Side-chain recognition between an antibody Fv and an acyl carrier protein

The target is an acyl carrier protein from Actinomycetes: MSADRPDSGVDLIADILADLLDLESEQVTADTPLTAIDGWDSVNALRVLVYLERSSGASVDYERFTAATTVADLAALVAPVPANEGPVR

The starting Fv, with heavy (HC) and light (LC) chains each numbered sequentially, is: VH: QITLKESGPTLVKPTQTLTLTCSFSGFSVNEVRVEVGWIRQPPGKALEWLALIFWNDLKYHTTSLKTRLTISKDTSKNQVVLTMTNMDPVDTATYYCARRASESGGGRGDNGIWGQGTTVTVSS VL: ELVLTQPPSVSAAPGQKVTISCSGSSSNIRKFPVSWYQQLPGTAPKLLIYDNKPANSGIPDRFSGSKSGTSATLGITGLQTGDEADYYCGTFDTKTVLEVFGGGTELTVL

Modelled complex:
Amino acid sequence: MSADRPDSGVDLIADILADLLDLESEQVTADTPLTAIDGWDSVNALRVLVYLERSSGASVDYERFTAATTVADLAALVAPVPANEGPVR
Amino acid sequence: QITLKESGPTLVKPTQTLTLTCSFSGFSVNEVRVEVGWIRQPPGKALEWLALIFWNDLKYHTTSLKTRLTISKDTSKNQVVLTMTNMDPVDTATYYCARRASESGGGRGDNGIWGQGTTVTVSS
Amino acid sequence: ELVLTQPPSVSAAPGQKVTISCSGSSSNIRKFPVSWYQQLPGTAPKLLIYDNKPANSGIPDRFSGSKSGTSATLGITGLQTGDEADYYCGTFDTKTVLEVFGGGTELTVL
């Protein structure tokens, strides 16, 4: 069980989408196309980007963000960075 | 070395349209992750964001004034323009433009740089 | 809610410490970094604190920020007469994309 846990990044993205778009987080899986999400558009995509950056206090790779097509693609942007213990700002 | 400066009329009559221009130095309005917008402050009152435009031309407006506000950019002049229709005496305020920066891939001194402000009085 | 609540005024003598509170909600302060702005009379607001850290290296160490749950606090120690100003908190809110501000706190140094 513990060795095959859901991607915690996917759960985070699902919660953000639920918060911003009034969706049930259970409606969203890693393979869900972003364009299939009710309410997904350029405005709400920007809201997701701003949410991610402001809540984490760190920048998100914008090229990867704009290239994302699935929830899993967004989840990969929030994966932990194990080697960066003290962010330089 | 980032600076912003507001320009426009200081007196408008009720029902007229206000047009304010923000001119920038030290950055381009089209640089990725650049966010520029307008804030107002009525005399003795709190600050209120009015509108924001992003480097990719997406725009947000405060809900209560959405139908009255237009924000646009002029990349050739490195400027952002706010238009606010149907001005009323309650809209008398100091109007600020500001860059709302975010960290992106090697970031720069980017947390909230404001212009000096321009005071607009709406009166007959 | 979208409005951040601050006390309208605080006062203290030079050399003393004050705190200024900012109360918000789960859609703003709980989720996002809090900004603190100083507005000296007749001037534009200046960002002092972002995400509980100095906004830049020129900010004196006597200004500090903290938050807990849906509330944030600006602390100022070693008060100086030049600290007399209005202080605003601000933070991002999920509903608007725009920053929401508190009503401001007038600090008087007596």
């Amino acid at each position: 069980m513990s060795a095959d846990r859901p991607d915690s990044g996917v759960d985070l993205i699902a919660d953000i989408l639920a918060d911003l778009l009034d969706l049930e987080s259970e409606q969203v899986t890693a393979d869900t196309p972003l364009t299939a999400i009710d309410g997904w558009d350029s405005v709400n995509a920007l809201r997701v980007l701003v949410y991610l950056e402001r809540s984490s206090g760190a920048s998100v790779d914008y090229e990867r963000f704009t290239a994302a097509t699935t929830v899993a693609d967004l989840a990969a942007l929030v994966a932990p960075v194990p080697a960066n213990e003290g962010p330089v700002r | 070395q980032i600076t912003l400066k507001e320009s426009g009329p200081t007196l408008v009559k009720p029902t007229q349209t206000l047009t304010l221009t923000c001119s920038f130095s030290g950055f381009s309005v089209n640089e990725v992750r650049v966010e520029v917008g307008w804030i107002r402050q009525p005399p003795g009152k709190a600050l209120e964001w009015l509108a924001l435009i992003f480097w990719n031309d997406l725009k947000y407006h405060t809900t209560s004034l959405k139908t009255r506000l237009t924000i646009s950019k002029d990349t050739s002049k490195n400027q952002v323009v706010l238009t606010m229709t149907n001005m009323d005496p309650v809209d008398t305020a100091t109007y600020y433009c500001a860059r709302r920066a975010s960290e992106s891939g090697g970031g720069r001194g980017d947390n909230g740089i404001w212009g000096q402000g321009t005071t607009v009085t709406v009166s007959s | 809610e979208l409005v951040l609540t601050q006390p309208p005024s605080v006062s203290a003598a030079p050399g003393q410490k004050v705190t200024i509170s900012c109360s918000g909600s789960s859609s703003n302060i709980r989720k996002f970094p809090v900004s603190w702005y100083q507005q000296l009379p007749g001037t534009a607001p200046k960002l002092l604190i972002y995400d509980n850290k100095p906004a830049n290296s020129g900010i004196p160490d006597r200004f500090s920020g903290s938050k807990s749950g849906t509330s944030a606090t600006l602390g100022i120690t070693g008060l100086q007469t030049g600290d007399e100003a209005d202080y605003y908190c601000g933070t991002f809110d999920t509903k608007t994309v725009l920053e929401v501000f508190g009503g401001g706190t007038e600090l008087t140094v007596l």

All structures and all rises or falls in binding described here are computed predictions, unconfirmed by experiment.

The first round makes HC L58I + HC R100I, and computed binding goes up. In CDR-H2, HC Leu58 rests against target Leu46 alone, whereas isoleucine also reaches Ser42 and Val43 on the same helix. In CDR-H3, replacing HC Arg100 removes a positive charge from beside target Arg54, although the isoleucine finds no lasting partner. Broader packing, reduced repulsion or both could account for the gain. This variant becomes the current lead.

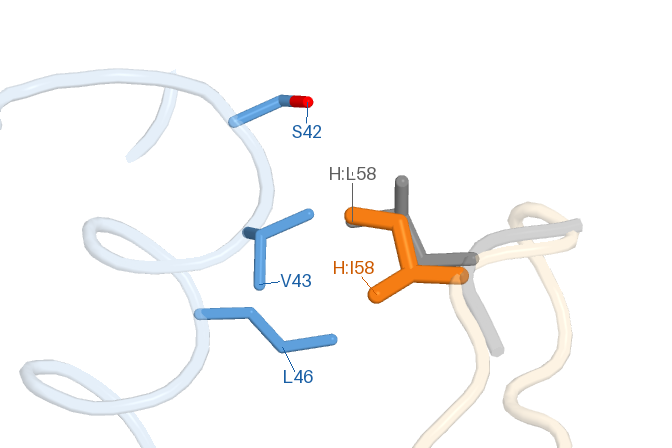
HC L58I beside target Ser42, Val43 and Leu46, with the old side chain gray, the new one orange and target residues blue. The close-ups each come from a single predicted structure, whose polar contacts are dashed; a bond that most other predictions lack is treated as absent in the text.

With HC N56R + HC E103L, computed binding falls sharply. In the lead, HC Asn56 only grazes target Leu46 and Tyr62, and HC Glu103 brushes target Glu53 and Ser59. The variant cannot be placed reliably on the target, so contacts cannot show which substitution does the harm. Neither is kept.

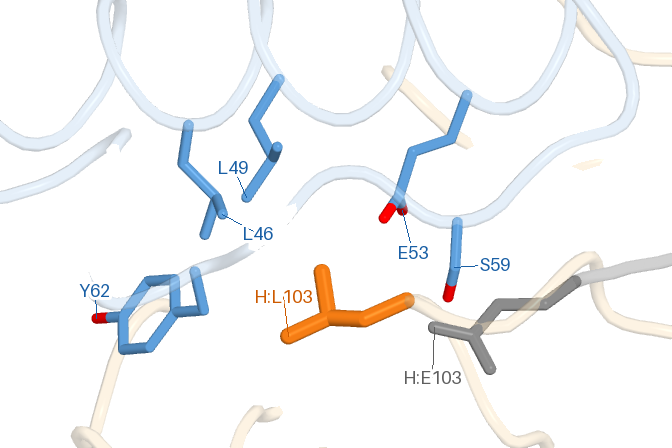
HC E103L, overlaid on the earlier design's pose, with target residues including Glu53 and Ser59.

LC K95Y lowers computed binding. This CDR-L3 residue trades a glancing contact with target Arg47 for an equally faint one with Asp19. Its neighbours gain contacts, but HC Tyr60 loses its hold on target Val43 and Leu46, suggesting that the cost arises elsewhere in the interface. The lysine stays.

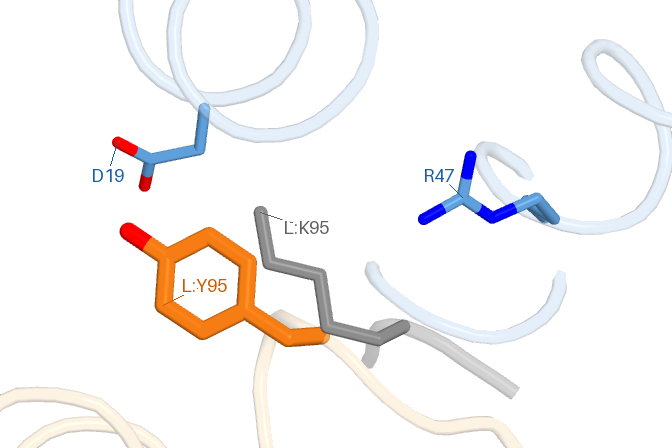
LC K95Y with target Asp19 and Arg47.

LC F92Y leaves computed binding about where it was. Either ring lies against target Val50 and Arg54, so the added hydroxyl appears to be accommodated without contributing much. The current lead is unchanged.

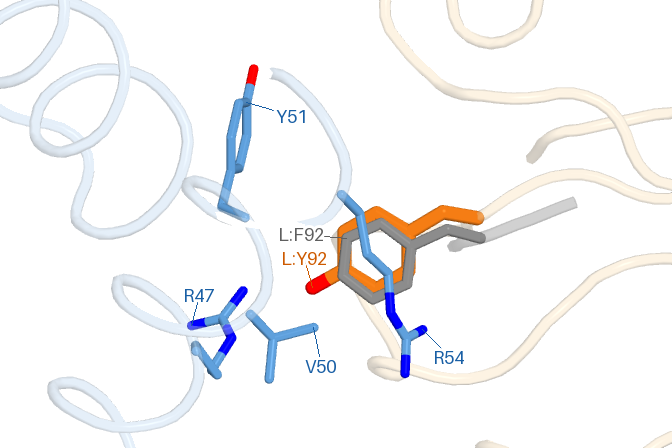
LC F92Y among target Arg47, Val50, Tyr51 and Arg54.

The next round tries HC I58Y, and computed binding goes down. Tyrosine still meets target Ser42 and Leu46 but gives up Val43, which the original leucine also missed. A compact side chain that branches near the backbone probably fits this stretch of helix better than a long, flat ring. Isoleucine is retained.

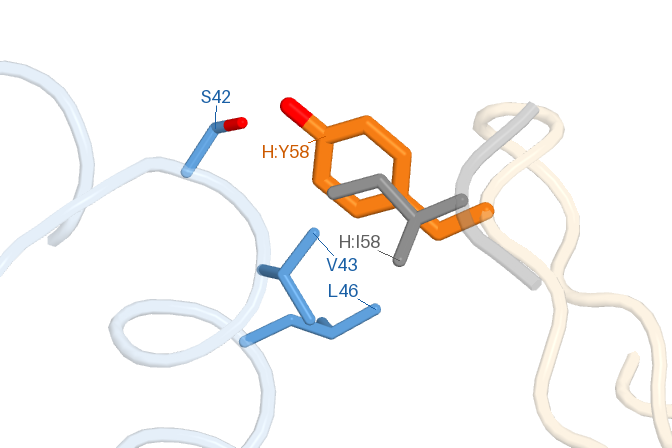
HC I58Y next to target Ser42, Val43 and Leu46.

For HC R33K + LC F92M, computed binding is essentially level. In CDR-H1, lysine preserves the arginine's salt bridge to target Glu53, packs against Glu53 and Tyr62, and hydrogen-bonds to Ser59 and the Val60 backbone. LC Met92 covers target Val50 and Arg54, as phenylalanine does. Elsewhere, target Leu46 gains HC Trp55 but loses HC Tyr60, and LC Val97 parts from target Val50. These changes may cancel, and the pair is set aside.

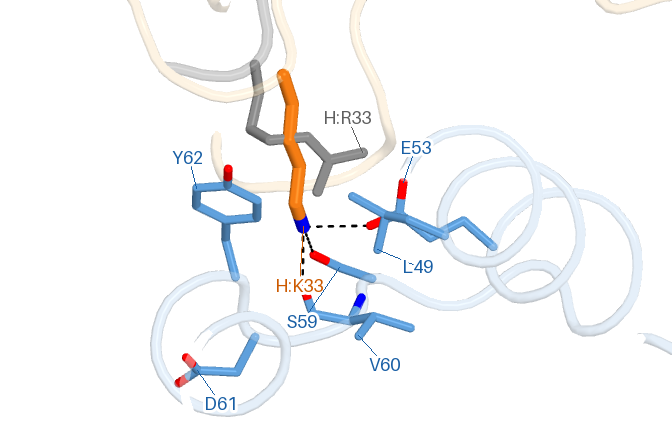
HC R33K with target Leu49, Glu53, Ser59, Val60, Asp61 and Tyr62.

Made alone, HC R33K raises computed binding. Lysine again supplements the salt bridge to target Glu53 with packing and with hydrogen bonds to Ser59 and the Val60 backbone, while HC Trp55 picks up target Leu46. The small ammonium group seems better suited than arginine's broad guanidinium to this junction of helix and loop. The comparison also implies that LC Met92 offset the benefit in the previous round. HC Lys33 joins the current lead.

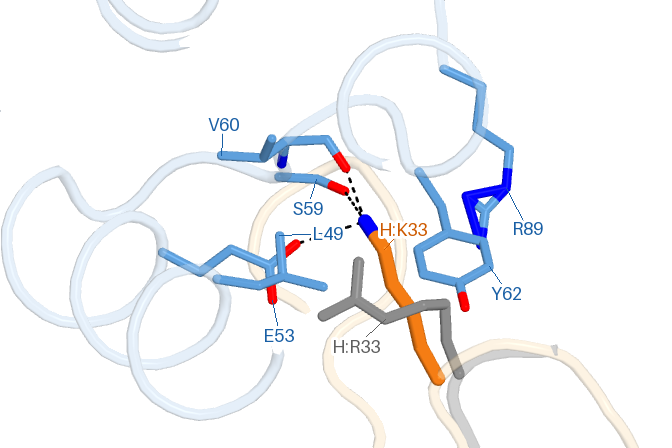
HC R33K with target residues including Glu53, Ser59 and Val60.

Computed binding drops with HC Y60W. The CDR-H2 tyrosine lies across target Val43, Leu46 and Arg47 and hydrogen-bonds to the Val43 backbone, whereas tryptophan keeps only Arg47. The LC gains polar contacts, including a salt bridge from its Lys95 to target Asp22, but LC Phe92 leaves target Val50 and LC Thr94 loses its backbone bond to target Arg47. The larger ring may be too bulky to sit along the helix, and it is not adopted.

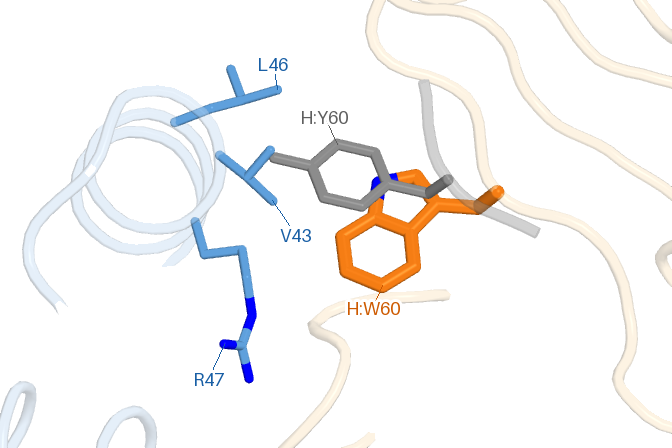
HC Y60W beside target Val43, Leu46 and Arg47.

HC F54I sends computed binding steeply down. In the lead, this CDR-H2 phenylalanine covers target Leu46 and Val50, a hydrophobic pair one helical turn apart. No dependable bound structure emerges for the variant, so a poor fit of the short, branched isoleucine is only a conjecture. Phenylalanine remains.

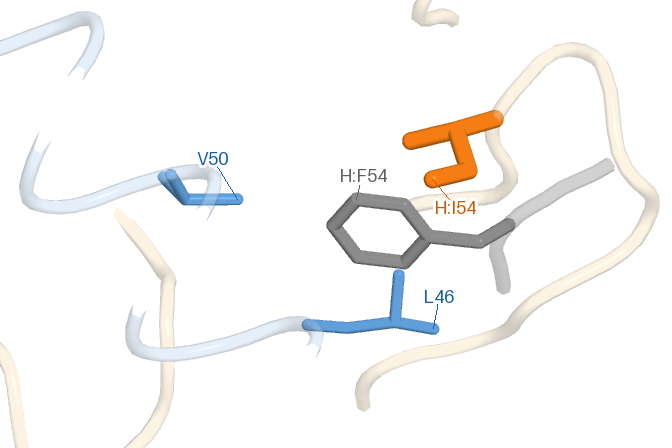
HC F54I with target Leu46 and Val50.

Under HC Y60F + HC I100R + LC F92Y, computed binding goes up. HC Phe60 stays on target Val43 and Arg47, without the tyrosine's hydrogen bond or its contact with Leu46. HC Arg100 restores a like charge near target Arg54, which isoleucine hardly reached. LC Tyr92 keeps the packing on target Val50 and Arg54, while LC Val97 loses Val50. These contacts do not explain the gain, and this round alone cannot assign it. All three substitutions pass into the current lead.

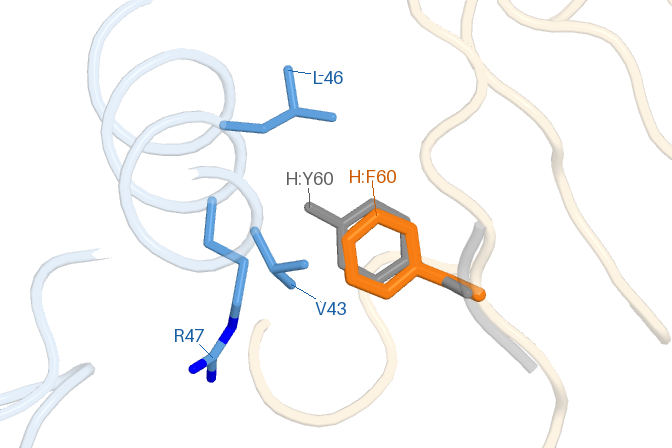
HC Y60F against target Val43, Leu46 and Arg47.

HC F54M + LC F32I brings a large fall in computed binding. Methionine holds target Leu46 but not Val50, and HC Ile58 slips off target Ser42. In CDR-L1, isoleucine touches target Tyr51, Arg54 and Ser55, just as phenylalanine does. It cannot, however, offer an aromatic face to the tyrosine or arginine, so the same neighbours need not mean the same interactions. Either substitution could be responsible, and both are dropped.

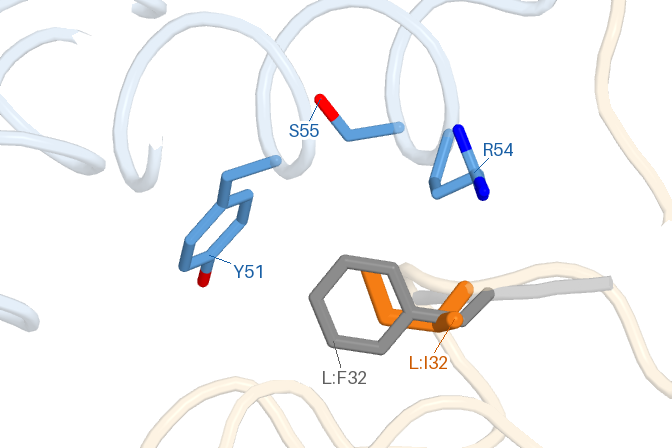
LC F32I with target Tyr51, Arg54 and Ser55.

When the pairing is HC F54M + LC Y92F, computed binding hardly moves. Methionine again loses target Val50, while LC Phe92 adds target Tyr51 to Val50 and Arg54. HC Trp55, Asn56 and Phe60 gain contacts with target Leu49, Tyr62 and Leu46, respectively. Methionine is thus tolerable here, which points to LC F32I as the likelier cause of the preceding fall, although compensation by LC Phe92 cannot be excluded. The current lead stands.

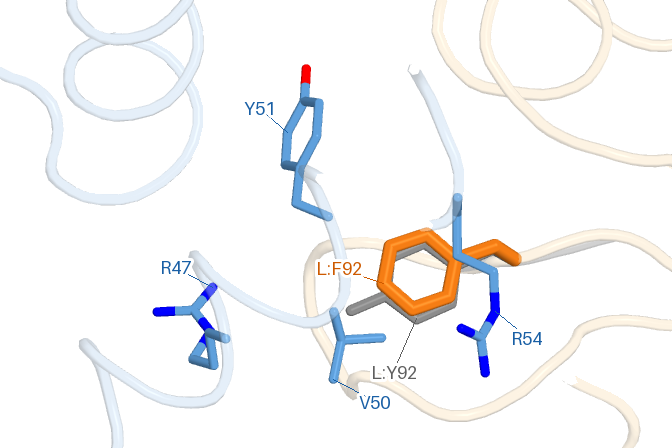
LC Y92F amid target Arg47, Val50, Tyr51 and Arg54.

Computed binding goes far down with HC E35G + HC F54L. Glycine abolishes the salt bridge from HC Glu35 to target Arg54, and leucine reaches target Leu46 but not Val50, which LC Val97 now touches. Since methionine can lose that same contact without a net penalty, the missing salt bridge is the stronger suspect, though it is not tested separately. Neither substitution is carried forward.

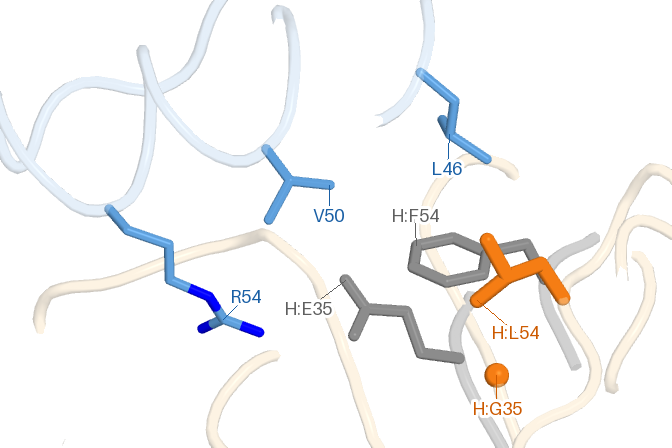
HC E35G + HC F54L with target Leu46, Val50 and Arg54.

The reversion HC F60Y cuts computed binding heavily. Tyrosine keeps the packing on target Val43 and Arg47 and recovers its hydrogen bond to the Val43 backbone. Meanwhile LC Val97 gains a backbone bond to target Arg54, and LC Tyr92 loses target Val50. This single substitution isolates the hydroxyl as unfavorable in the present background, perhaps because shedding its water or shifting the neighbouring packing costs more than the bond returns. HC Phe60 is kept.

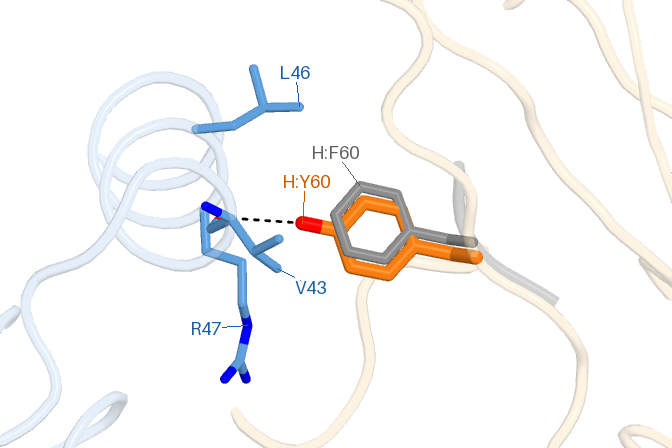
HC F60Y alongside target Val43, Leu46 and Arg47.

With HC F54W + HC R100W + HC A101K, computed binding declines greatly. HC Trp54 extends beyond target Leu46 and Val50 to Arg47. HC Trp100 removes the like charge near target Arg54, but the backbone bond from HC Ala101 to that arginine also disappears, and neither new CDR-H3 residue settles on the target. HC Ser102 gains a bond to target Glu53, while HC Ile58 loses target Ser42. The combined bulk may distort the loops, but no single substitution can be blamed, and none is retained.

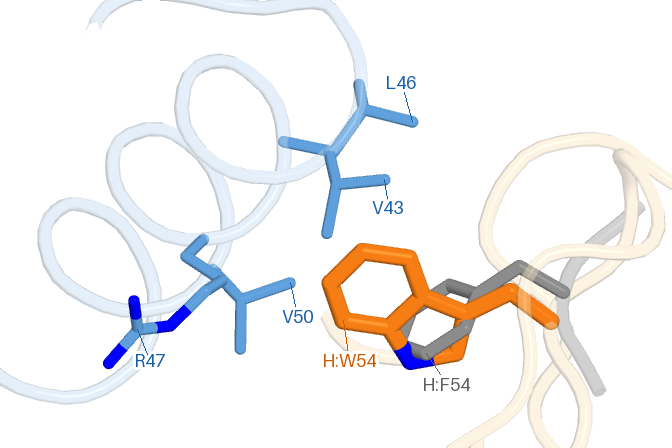
HC F54W with target Val43, Leu46, Arg47 and Val50.

The best design overall is the lead from the tenth round, whose computed binding is far above that of the start. It carries HC R33K + HC L58I + HC Y60F + LC F92Y, with HC position 100 back at arginine.

Its sequence is: VH: QITLKESGPTLVKPTQTLTLTCSFSGFSVNEVKVEVGWIRQPPGKALEWLALIFWNDIKFHTTSLKTRLTISKDTSKNQVVLTMTNMDPVDTATYYCARRASESGGGRGDNGIWGQGTTVTVSS VL: ELVLTQPPSVSAAPGQKVTISCSGSSSNIRKFPVSWYQQLPGTAPKLLIYDNKPANSGIPDRFSGSKSGTSATLGITGLQTGDEADYYCGTYDTKTVLEVFGGGTELTVL

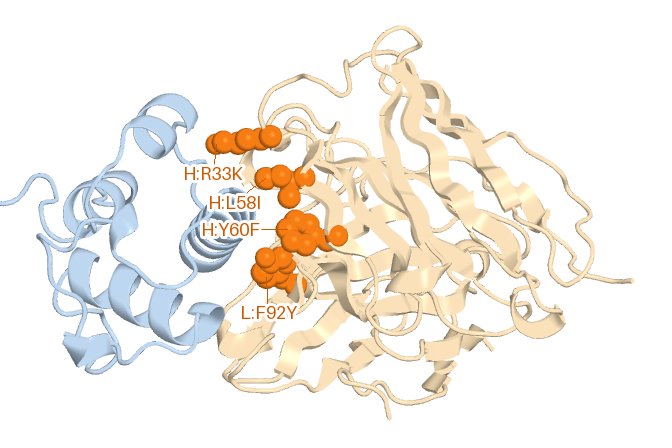
The whole final complex, with the target pale blue, the binder pale orange and side chains that differ from the start as orange spheres.

The predictions favor a binder that covers the target's helical face at Val43, Leu46 and Val50 with closely fitted hydrophobic side chains. That means isoleucine at HC 58, phenylalanine at HC 60 and phenylalanine at HC 54, where methionine is tolerated in one combination. HC Trp55 extends this cover to target Tyr62.

At the polar end, they favor lysine at HC 33 to link target Glu53 with the Ser59 and Val60 loop. Around target Arg54, they support phenylalanine or tyrosine at LC 92 and, on the evidence of combined substitutions only, keeping HC Glu35, the backbone bond of HC Ala101 and the ring of LC Phe32.

The predictions disfavor tyrosine at HC 58 or LC 95, tyrosine or tryptophan at HC 60, and isoleucine at HC 54. They also advise caution with bulky substitutions in CDR-H3. On this target, an extra hydrogen bond or a larger ring does not by itself raise computed binding.